The target was the sulfur carrier protein ThiS from Shewanella: MITIKFNGLQEQVGHNPSLLQLIESKEINPKTVALVLNEQVVPRSRWAQIECQDSDKIDIFSAVAGG

The starting antibody Fv, numbered sequentially along each chain, was: VH: QVQLVQSGAEVKKPGASVKVSCKAFGYTFTDYILHWVRQAPGQGLEWVGWILPLIGKTNYAQKFQGRVTMTRDTSISTAYMELSRLRSDDTAVYYCARFLWFPDDLAIWGQGTMVTVSS VL: DIQMTQSPSSVSASVGDRVTIACRASESISKYLNWYQQRPGKAPQLLIYAASKLQSGVPSRFSGSGSGTDFTLTINSLQPEDFATYYCQQDDDLPYTFGGGTKLEIK

Backbone model:
Amino acid sequence: MITIKFNGLQEQVGHNPSLLQLIESKEINPKTVALVLNEQVVPRSRWAQIECQDSDKIDIFSAVAGG
Amino acid sequence: QVQLVQSGAEVKKPGASVKVSCKAFGYTFTDYILHWVRQAPGQGLEWVGWILPLIGKTNYAQKFQGRVTMTRDTSISTAYMELSRLRSDDTAVYYCARFLWFPDDLAIWGQGTMVTVSS
Amino acid sequence: DIQMTQSPSSVSASVGDRVTIACRASESISKYLNWYQQRPGKAPQLLIYAASKLQSGVPSRFSGSGSGTDFTLTINSLQPEDFATYYCQQDDDLPYTFGGGTKLEIK
């Protein structure tokens, strides 16, 4: 079990999920958002390779066209 | 080398505006949130806000809401902070900063820009 | 806003001493607490993030601890270059806020 902060709210997650697994669990359309991990943008192509760590801060922002 | 280079010192009258620039070197400007922090002479640090250069999203501390505007020009890797309706207690060094926690990356602060507001 | 209270406001110590600096948050910030060092005339530099994780290039004599509301920065075997002001900062909730600073003076 690790603790992360997702869009400003603490939650516990198990087994160090990948960023992709986390986003899929939130019913978020991955094509519509920018993901910021610890203040760094992570491109969608890397979400499957990066595992959440304890105390990670993950923020999702709308990346709507015209952005 | 990774660095943030800020514009030079400014002297302003009360009621004026100031626009400070912050140019990024050595890293992908659009990939990181950029913060602005100020420090009045002899005082501590005060967070002003941040900008996400990729999409232009901003967040400002409530005390600056309505007086501060943060923008960027991604074509020249430069962020800007404009503070309007200046008053004497806005006298401070203004820093831009990248707050980064990864072991292989460094948190980077600009050299600071002194803004003096005096009658 | 989450208020950050540092103590002491200043401390005098000798080279080789162990120094501790406390930081208290007005509400729980979990481990979202950073420590900065600022030398006179310079920008702050990050020492510790996530309460206890050492930033790359920071000497191992620096350590951080705490969770929730109470946090400590420790400098073991104080060196002349450690003469500076130290700030805690929470990044749990906006607006991010800083402690008032602790000035470390060498006797």
């Amino acid at each position: 079990m690790i603790t992360i902060k997702f869009n400003g709210l603490q939650e516990q997650v198990g087994h160090n999920p990948s960023l992709l697994q986390l986003i899929e669990s939130k019913e978020i359309n991955p094509k519509t958002v920018a993901l910021v991990l610890n203040e760094q943008v992570v491109p969608r192509s890397r979400w499957a390779q990066i595992e959440c760590q304890d105390s990670d801060k993950i923020d999702i922002f709308s990346a709507v066209a015209g952005g | 080398q990774v660095q943030l280079v800020q514009s030079g010192a400014e002297v302003k009258k009360p009621g004026a505006s100031v626009k400070v620039s912050c140019k990024a070197f050595g890293y992908t400007f659009t990939d990181y949130i950029l913060h602005w922090v100020r420090q009045a002479p002899g005082q501590g640090l005060e967070w002003v806000g941040w900008i996400l250069p990729l999409i232009g999203k901003t967040n400002y501390a409530q005390k600056f809401q309505g007086r501060v505007t943060m923008t960027r020009d991604t074509s020249i890797s430069t962020a800007y902070m404009e503070l309007s309706r200046l008053r004497s207690d806005d006298t401070a060094v203004y820093y831009c900063a990248r707050f980064l926690w990864f072991p292989d990356d460094l948190a980077i602060w600009g050299q600071g820009t002194m803004v003096t507001v005096s009658s | 806003d989450i208020q950050m209270t540092q103590s002491p406001s200043s401390v005098s110590a000798s080279v080789g001493d162990r120094v501790t600096i406390a930081c208290r948050a007005s509400e729980s910030i979990s481990k979202y607490l950073n420590w900065y060092q600022q030398r006179p005339g310079k920008a702050p530099q990050l020492l510790i993030y996530a309460a206890s994780k050492l930033q790359s290039g920071v000497p191992s004599r620096f350590s951080g601890s705490g969770s929730g509301t109470d946090f400590t920065l420790t400098i073991n075997s104080l060196q002349p270059e450690d003469f500076a002001t130290y700030y805690c900062q929470q990044d749990d909730d906006l607006p991010y806020t800083f402690g008032g600073g602790t000035k470390l003076e060498i006797k």

All structures here were predicted, and every statement about binding was inferred from them, not measured.

The mutant combining heavy-chain T30E, L52N and L100P was predicted to bind far less avidly than the starting design, which remained the baseline. In CDR-H2, Leu52 had rested against target Phe61, whereas heavy-chain Thr30 had only grazed target Val41 and heavy-chain Leu100 had made no lasting contact. The variant could not be placed reliably on the target. A polar asparagine may have suited the aromatic ring poorly, or proline may have distorted CDR-H3.

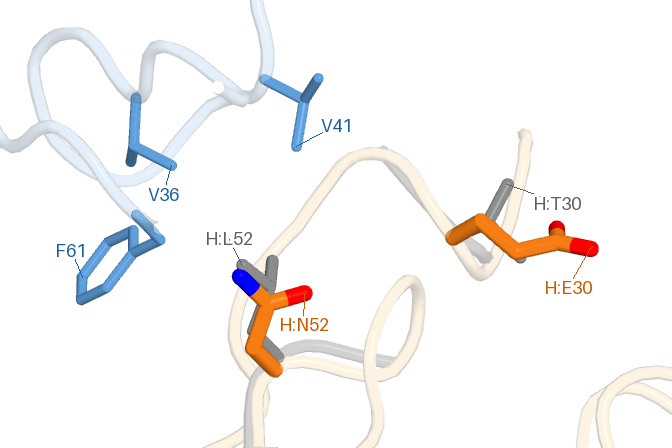
Heavy-chain L52N and T30E are laid onto the earlier pose near target Val36, Val41 and Phe61, with old side chains gray, new ones orange and target residues blue. The close-ups each come from a single predicted structure, whose polar contacts are dashed; only those that persist from model to model count as bonds in the text.

With heavy-chain Y32N and light-chain K31N and Y32L, the binder was expected to hold the target less firmly. Heavy-chain Tyr32 had lain against target Gln40 and hydrogen-bonded to it, while asparagine scarcely reached it. Light-chain Tyr32 had covered target Lys5, Ser55 and Lys57 and bonded to the Lys5 backbone; leucine kept only the Lys57 contact. Light-chain position 31 stayed marginal. Losing the broad surfaces of the rings probably outweighed a new hydrogen bond from heavy-chain Trp101 to the target Asn38 backbone.

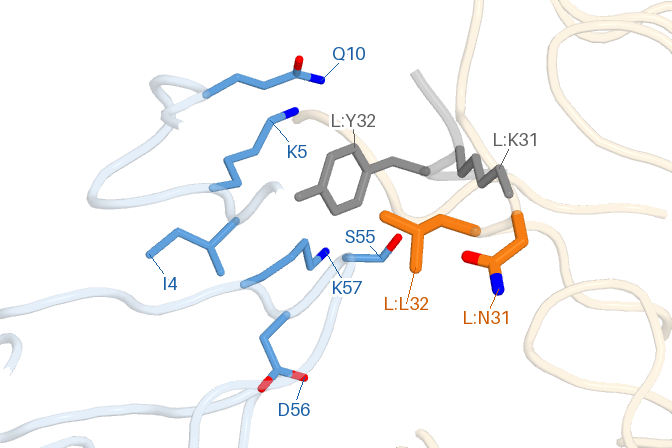
Light-chain Y32L and K31N are shown with target Lys5, Ser55 and Lys57.

The computed binding verdict on heavy-chain I33A with light-chain Y32R was a large worsening. Heavy-chain Ile33 had met target Glu39 through both packing and a backbone-to-backbone hydrogen bond. No dependable complex emerged for the variant. Alanine could in principle keep that bond but offered less surface, and arginine brought a positive charge to a site between target Lys5 and Lys57, where repulsion was plausible.

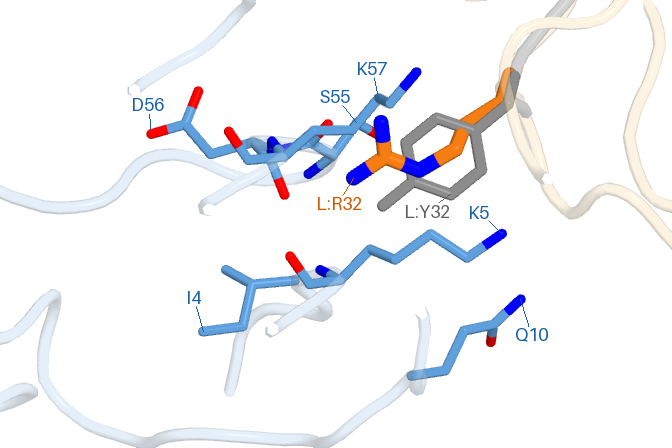
Light-chain Y32R is overlaid on the earlier pose beside target Lys5, Ser55 and Lys57.

Introduced together, heavy-chain H35F and F102Y and light-chain D91N severely compromised predicted affinity. Heavy-chain His35 had hydrogen-bonded to target Glu39, heavy-chain Phe102 had lain across target Leu37, Asn38 and Gln40, and light-chain Asp91 had formed a salt bridge with target Lys57. A phenylalanine side chain cannot replace histidine's hydrogen bond, which made H35F a suspect, but the variant's binding mode was too uncertain to confirm this.

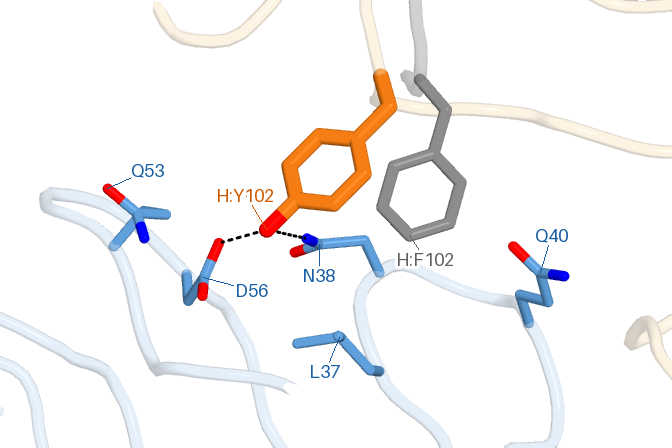
Heavy-chain F102Y is shown with target Leu37, Asn38 and Gln40.

What heavy-chain K57L and W101N plus light-chain D91W did to modelled binding was reduce it sharply. In the baseline, heavy-chain Lys57 had leaned on target Phe61, and Trp101 in CDR-H3 had covered target Asn38 and Glu39. A bulky tryptophan at light-chain position 91 may have fitted badly beside target Lys57. With no trustworthy structure for the variant, however, the loss could not be assigned to any one change.

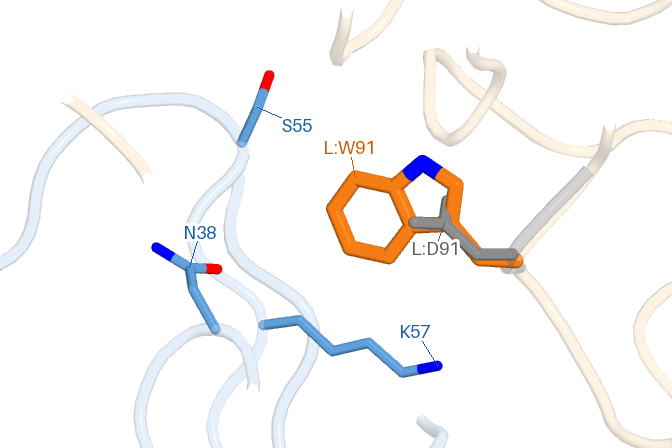
Light-chain D91W appears beside target Asn38, Ser55 and Lys57.

The mutant carrying heavy-chain I55Y and F99K and light-chain S30R was expected to bind much less avidly than the baseline. Heavy-chain Ile55 had pressed against target Phe61. Heavy-chain Phe99 had only brushed target Asn38 and Glu39, as light-chain Ser30 had target Gln10. The variant found no convincing position on the target. Tyrosine may have crowded the Phe61 patch, or lysine may have been costly to bury in place of a hydrophobic ring.

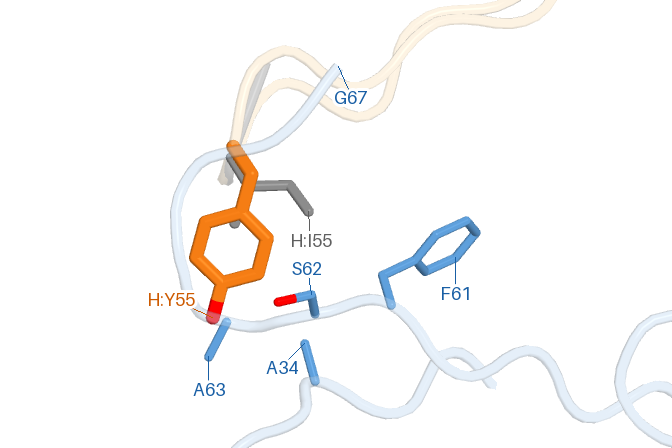
Heavy-chain I55Y is shown with target Ala34, Phe61 and Ser62.

With heavy-chain I33R and light-chain D91E, the modelled binder held the target less firmly. Heavy-chain Arg33 kept the backbone bond to target Glu39 and gained a salt bridge with target Asp59. However, heavy-chain positions 33 and 35 stopped packing against Glu39, although heavy-chain Phe99 began to. Light-chain Glu91 lost the salt bridge to target Lys57 and brought its negative charge close to target Glu39. That repulsion and the altered packing may have cost more than the new ion pair returned.

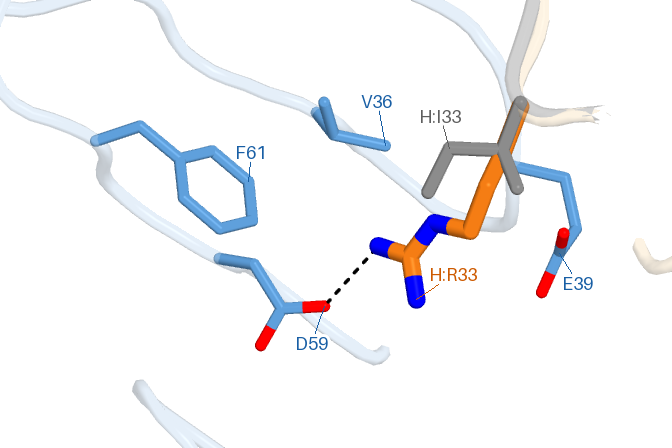
Heavy-chain I33R is drawn with target Val36, Glu39, Asp59 and Phe61.

For heavy-chain D31V and H35Q, the predicted verdict was much weaker binding. Asp31 in CDR-H1 had bonded to target Val41 backbone to backbone, which valine could in principle also do, but the variant's placement was unresolved. Both variants that replaced heavy-chain His35 had now fared very badly. This suggested that its compact ring presented a hydrogen bond to target Glu39 particularly well, though neither variant tested it alone.

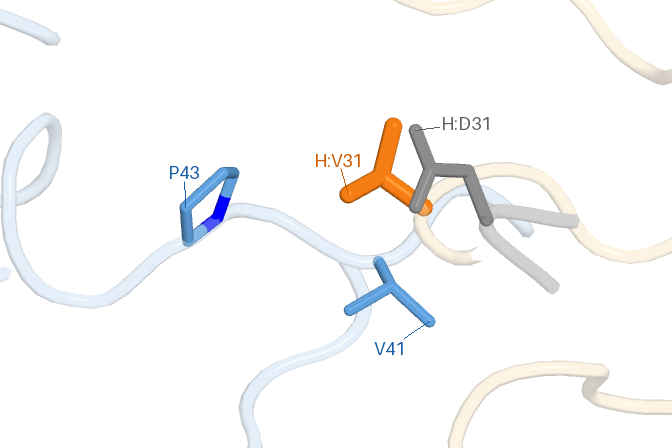
Heavy-chain D31V is shown near target Val41 and Pro43.

Introduced into the binder, heavy-chain I33Y and light-chain D91T improved predicted affinity, and both entered the baseline. Heavy-chain Tyr33 preserved the backbone bond to target Glu39, spread its ring across target Val36, Glu39 and Phe61, and hydrogen-bonded to target Asp59. It thus reached the same acid as arginine had, while adding packing. Light-chain Thr91 kept a backbone hydrogen bond to target Lys57 without the salt bridge. That loss was evidently affordable, as was the loss of packing by heavy-chain His35 on target Glu39 and heavy-chain Phe102 on target Leu37.

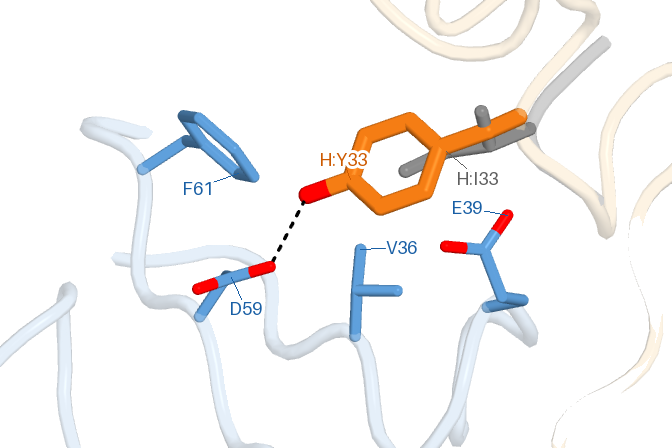
Heavy-chain I33Y is drawn with target Val36, Glu39, Asp59 and Phe61.

The computed effect of heavy-chain W50L and K57I was to reduce binding relative to this new baseline. Both CDR-H2 positions had touched target Phe61. Isoleucine maintained its position's contact, but the smaller leucine no longer engaged the target consistently. The likelier cause was therefore the removal of tryptophan's large ring from beside the target's phenylalanine.

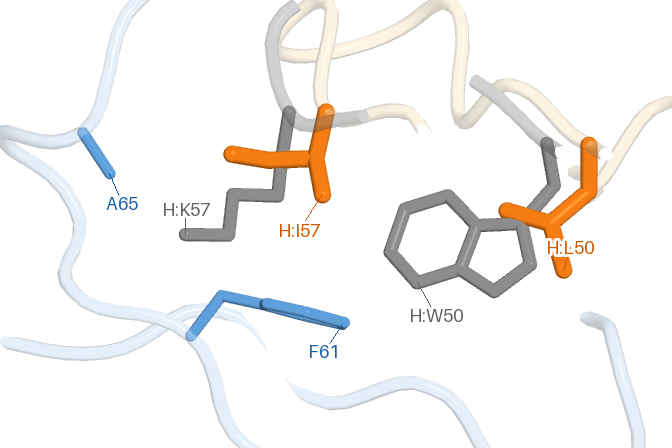
Heavy-chain K57I and W50L appear with target Phe61 and Ala65.

The mutant with heavy-chain F99Y and light-chain D92Q was predicted to bind less avidly than the baseline. Heavy-chain Phe99 by now sat against target Glu39, and tyrosine largely gave up that contact. In CDR-L3, neutral Gln92 retained the backbone hydrogen bond to target Lys5 but could not form aspartate's salt bridge. Neighbouring light-chain Asp93 paired with the lysine instead, apparently without making up for the combined losses.

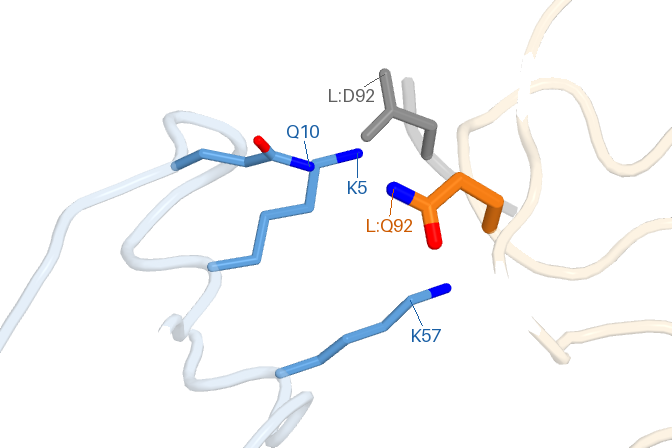
Light-chain D92Q is shown with target Lys5, Gln10 and Lys57.

With heavy-chain W101N and light-chain S30F, the binder was predicted to hold the target more firmly, and both changes were carried forward. Light-chain Ser30 had lacked a stable partner, whereas phenylalanine reached target Thr3 and Ser55. Light-chain Asp92 also gained a hydrogen bond to target Gln10. Heavy-chain Asn101 still touched target Asn38 but lost tryptophan's hydrogen bond to it and its contact with target Lys57. The added CDR-L1 surface plausibly drove the gain. W101N had earlier been part of a much poorer variant, a reminder that a combination's result need not apply to each member.

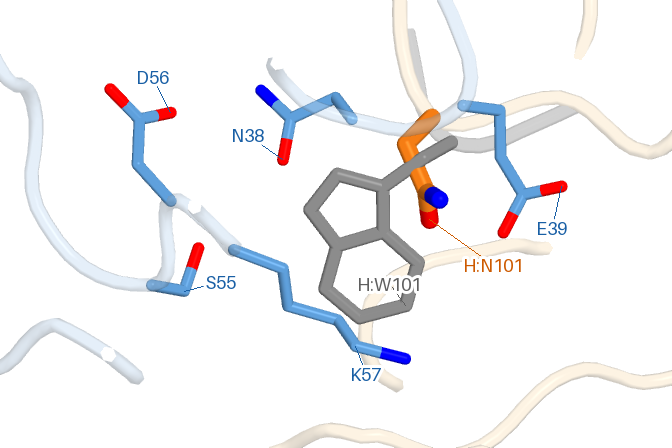
Heavy-chain W101N appears beside target Asn38, Glu39 and Lys57.

The verdict on heavy-chain D31Y and L54V was that modelled binding worsened. Heavy-chain Tyr31 kept the backbone bond to target Val41 and added packing there, but shortening heavy-chain Leu54 to valine nearly removed its contact with the same residue. In CDR-H3, Asn101 gained contact with target Gln40 while Phe102 lost target Asn38. The new ring seemingly could not substitute for leucine's reach.

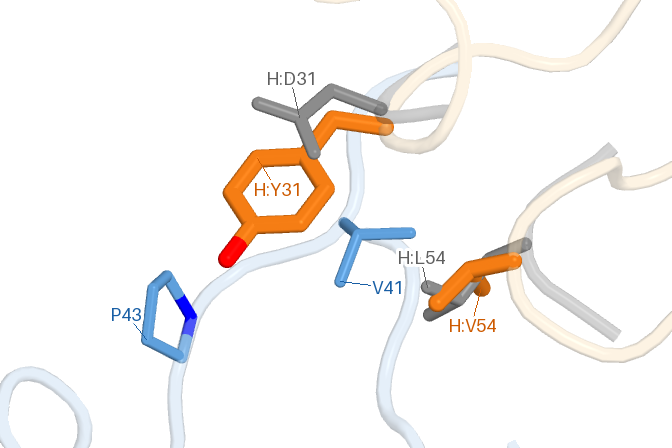
Heavy-chain D31Y and L54V are shown with target Val41 and Pro43.

Introduced together, heavy-chain Y32R and light-chain F30L and T91W compromised the expected affinity. Heavy-chain Arg32 stayed against target Gln40 but lacked tyrosine's ring and hydrogen bond. Light-chain Leu30 touched target Gln10 instead of Thr3 and Ser55. Light-chain Trp91 added packing against target Lys57, yet light-chain Asp92 lost its bond to target Gln10, and heavy-chain Phe99 lost its packing against target Glu39. The extra bulk may have unsettled nearby contacts, although either lost ring could also have mattered.

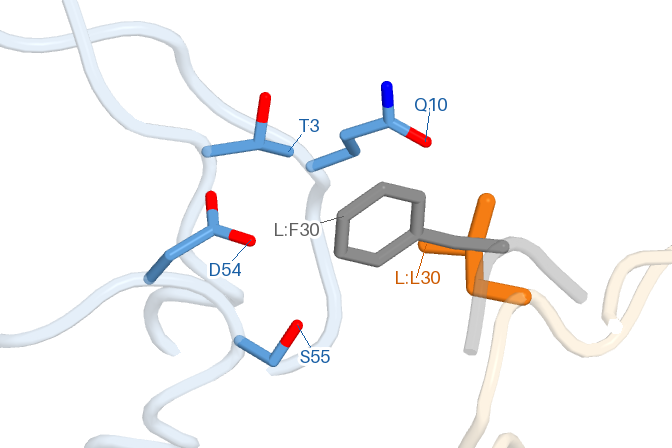
Light-chain F30L is drawn with target Thr3, Gln10, Asp54 and Ser55.

What heavy-chain Y32F, I55L and P103G did to predicted binding was improve it, and all three were kept. Heavy-chain Phe32 lay against target Gln40 without a hydrogen bond, suggesting that the ring, which asparagine and arginine had lacked, mattered more than the hydroxyl. Heavy-chain Leu55 met target Phe61 as isoleucine had, and heavy-chain position 103 had no persistent contact before or after. The contacts did not explain the gain.

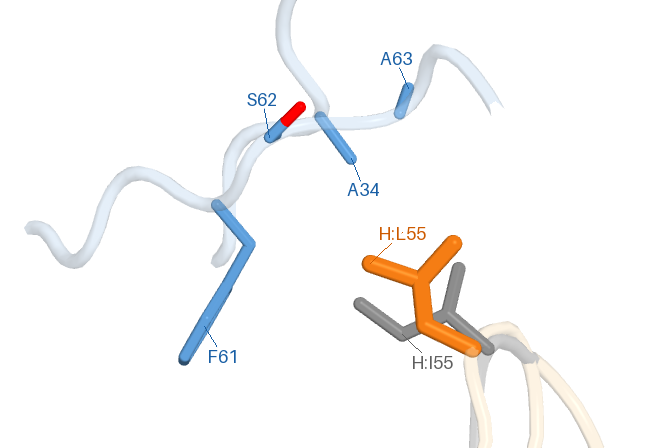
Heavy-chain I55L is shown with target Ala34, Phe61 and Ser62.

This variant was the best overall, with a confidently modelled interface and far better predicted binding than the start. It carried heavy-chain Y32F, I33Y, I55L, W101N and P103G, together with light-chain S30F and D91T.

Its sequence was: VH: QVQLVQSGAEVKKPGASVKVSCKAFGYTFTDFYLHWVRQAPGQGLEWVGWILPLLGKTNYAQKFQGRVTMTRDTSISTAYMELSRLRSDDTAVYYCARFLNFGDDLAIWGQGTMVTVSS VL: DIQMTQSPSSVSASVGDRVTIACRASESIFKYLNWYQQRPGKAPQLLIYAASKLQSGVPSRFSGSGSGTDFTLTINSLQPEDFATYYCQQTDDLPYTFGGGTKLEIK

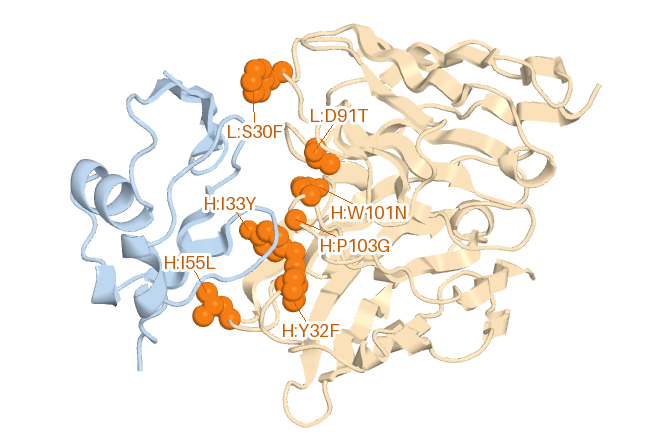
The whole final complex is shown with the target pale blue, the binder pale orange and side chains that differ from the start as orange spheres.

Against ThiS, the predictions favored aromatic and aliphatic packing around a few polar anchors, though no change was tested alone. On the heavy chain, Tyr33 combined packing against target Val36, Glu39 and Phe61 with a hydrogen bond to target Asp59. Heavy-chain Trp50, Leu52 and Leu55 gave target Phe61 hydrophobic neighbours, while heavy-chain His35 and Phe99 offered target Glu39 a hydrogen bond and a ring. Target Val41 was served by heavy-chain Leu54 and the backbone of heavy-chain Asp31, and target Gln40 and Asn38 by phenylalanines at heavy-chain positions 32 and 102.

On the light chain, the predictions favored rings at positions 30 and 32 to cover target Thr3, Lys5, Ser55 and Lys57, a small residue such as threonine at 91, and aspartate at 92 to pair with target Lys5. They disfavored variants that replaced heavy-chain His35, shrank heavy-chain Trp50 or Leu54, put arginine at light-chain position 30 or 32, or placed glutamate or tryptophan at light-chain position 91.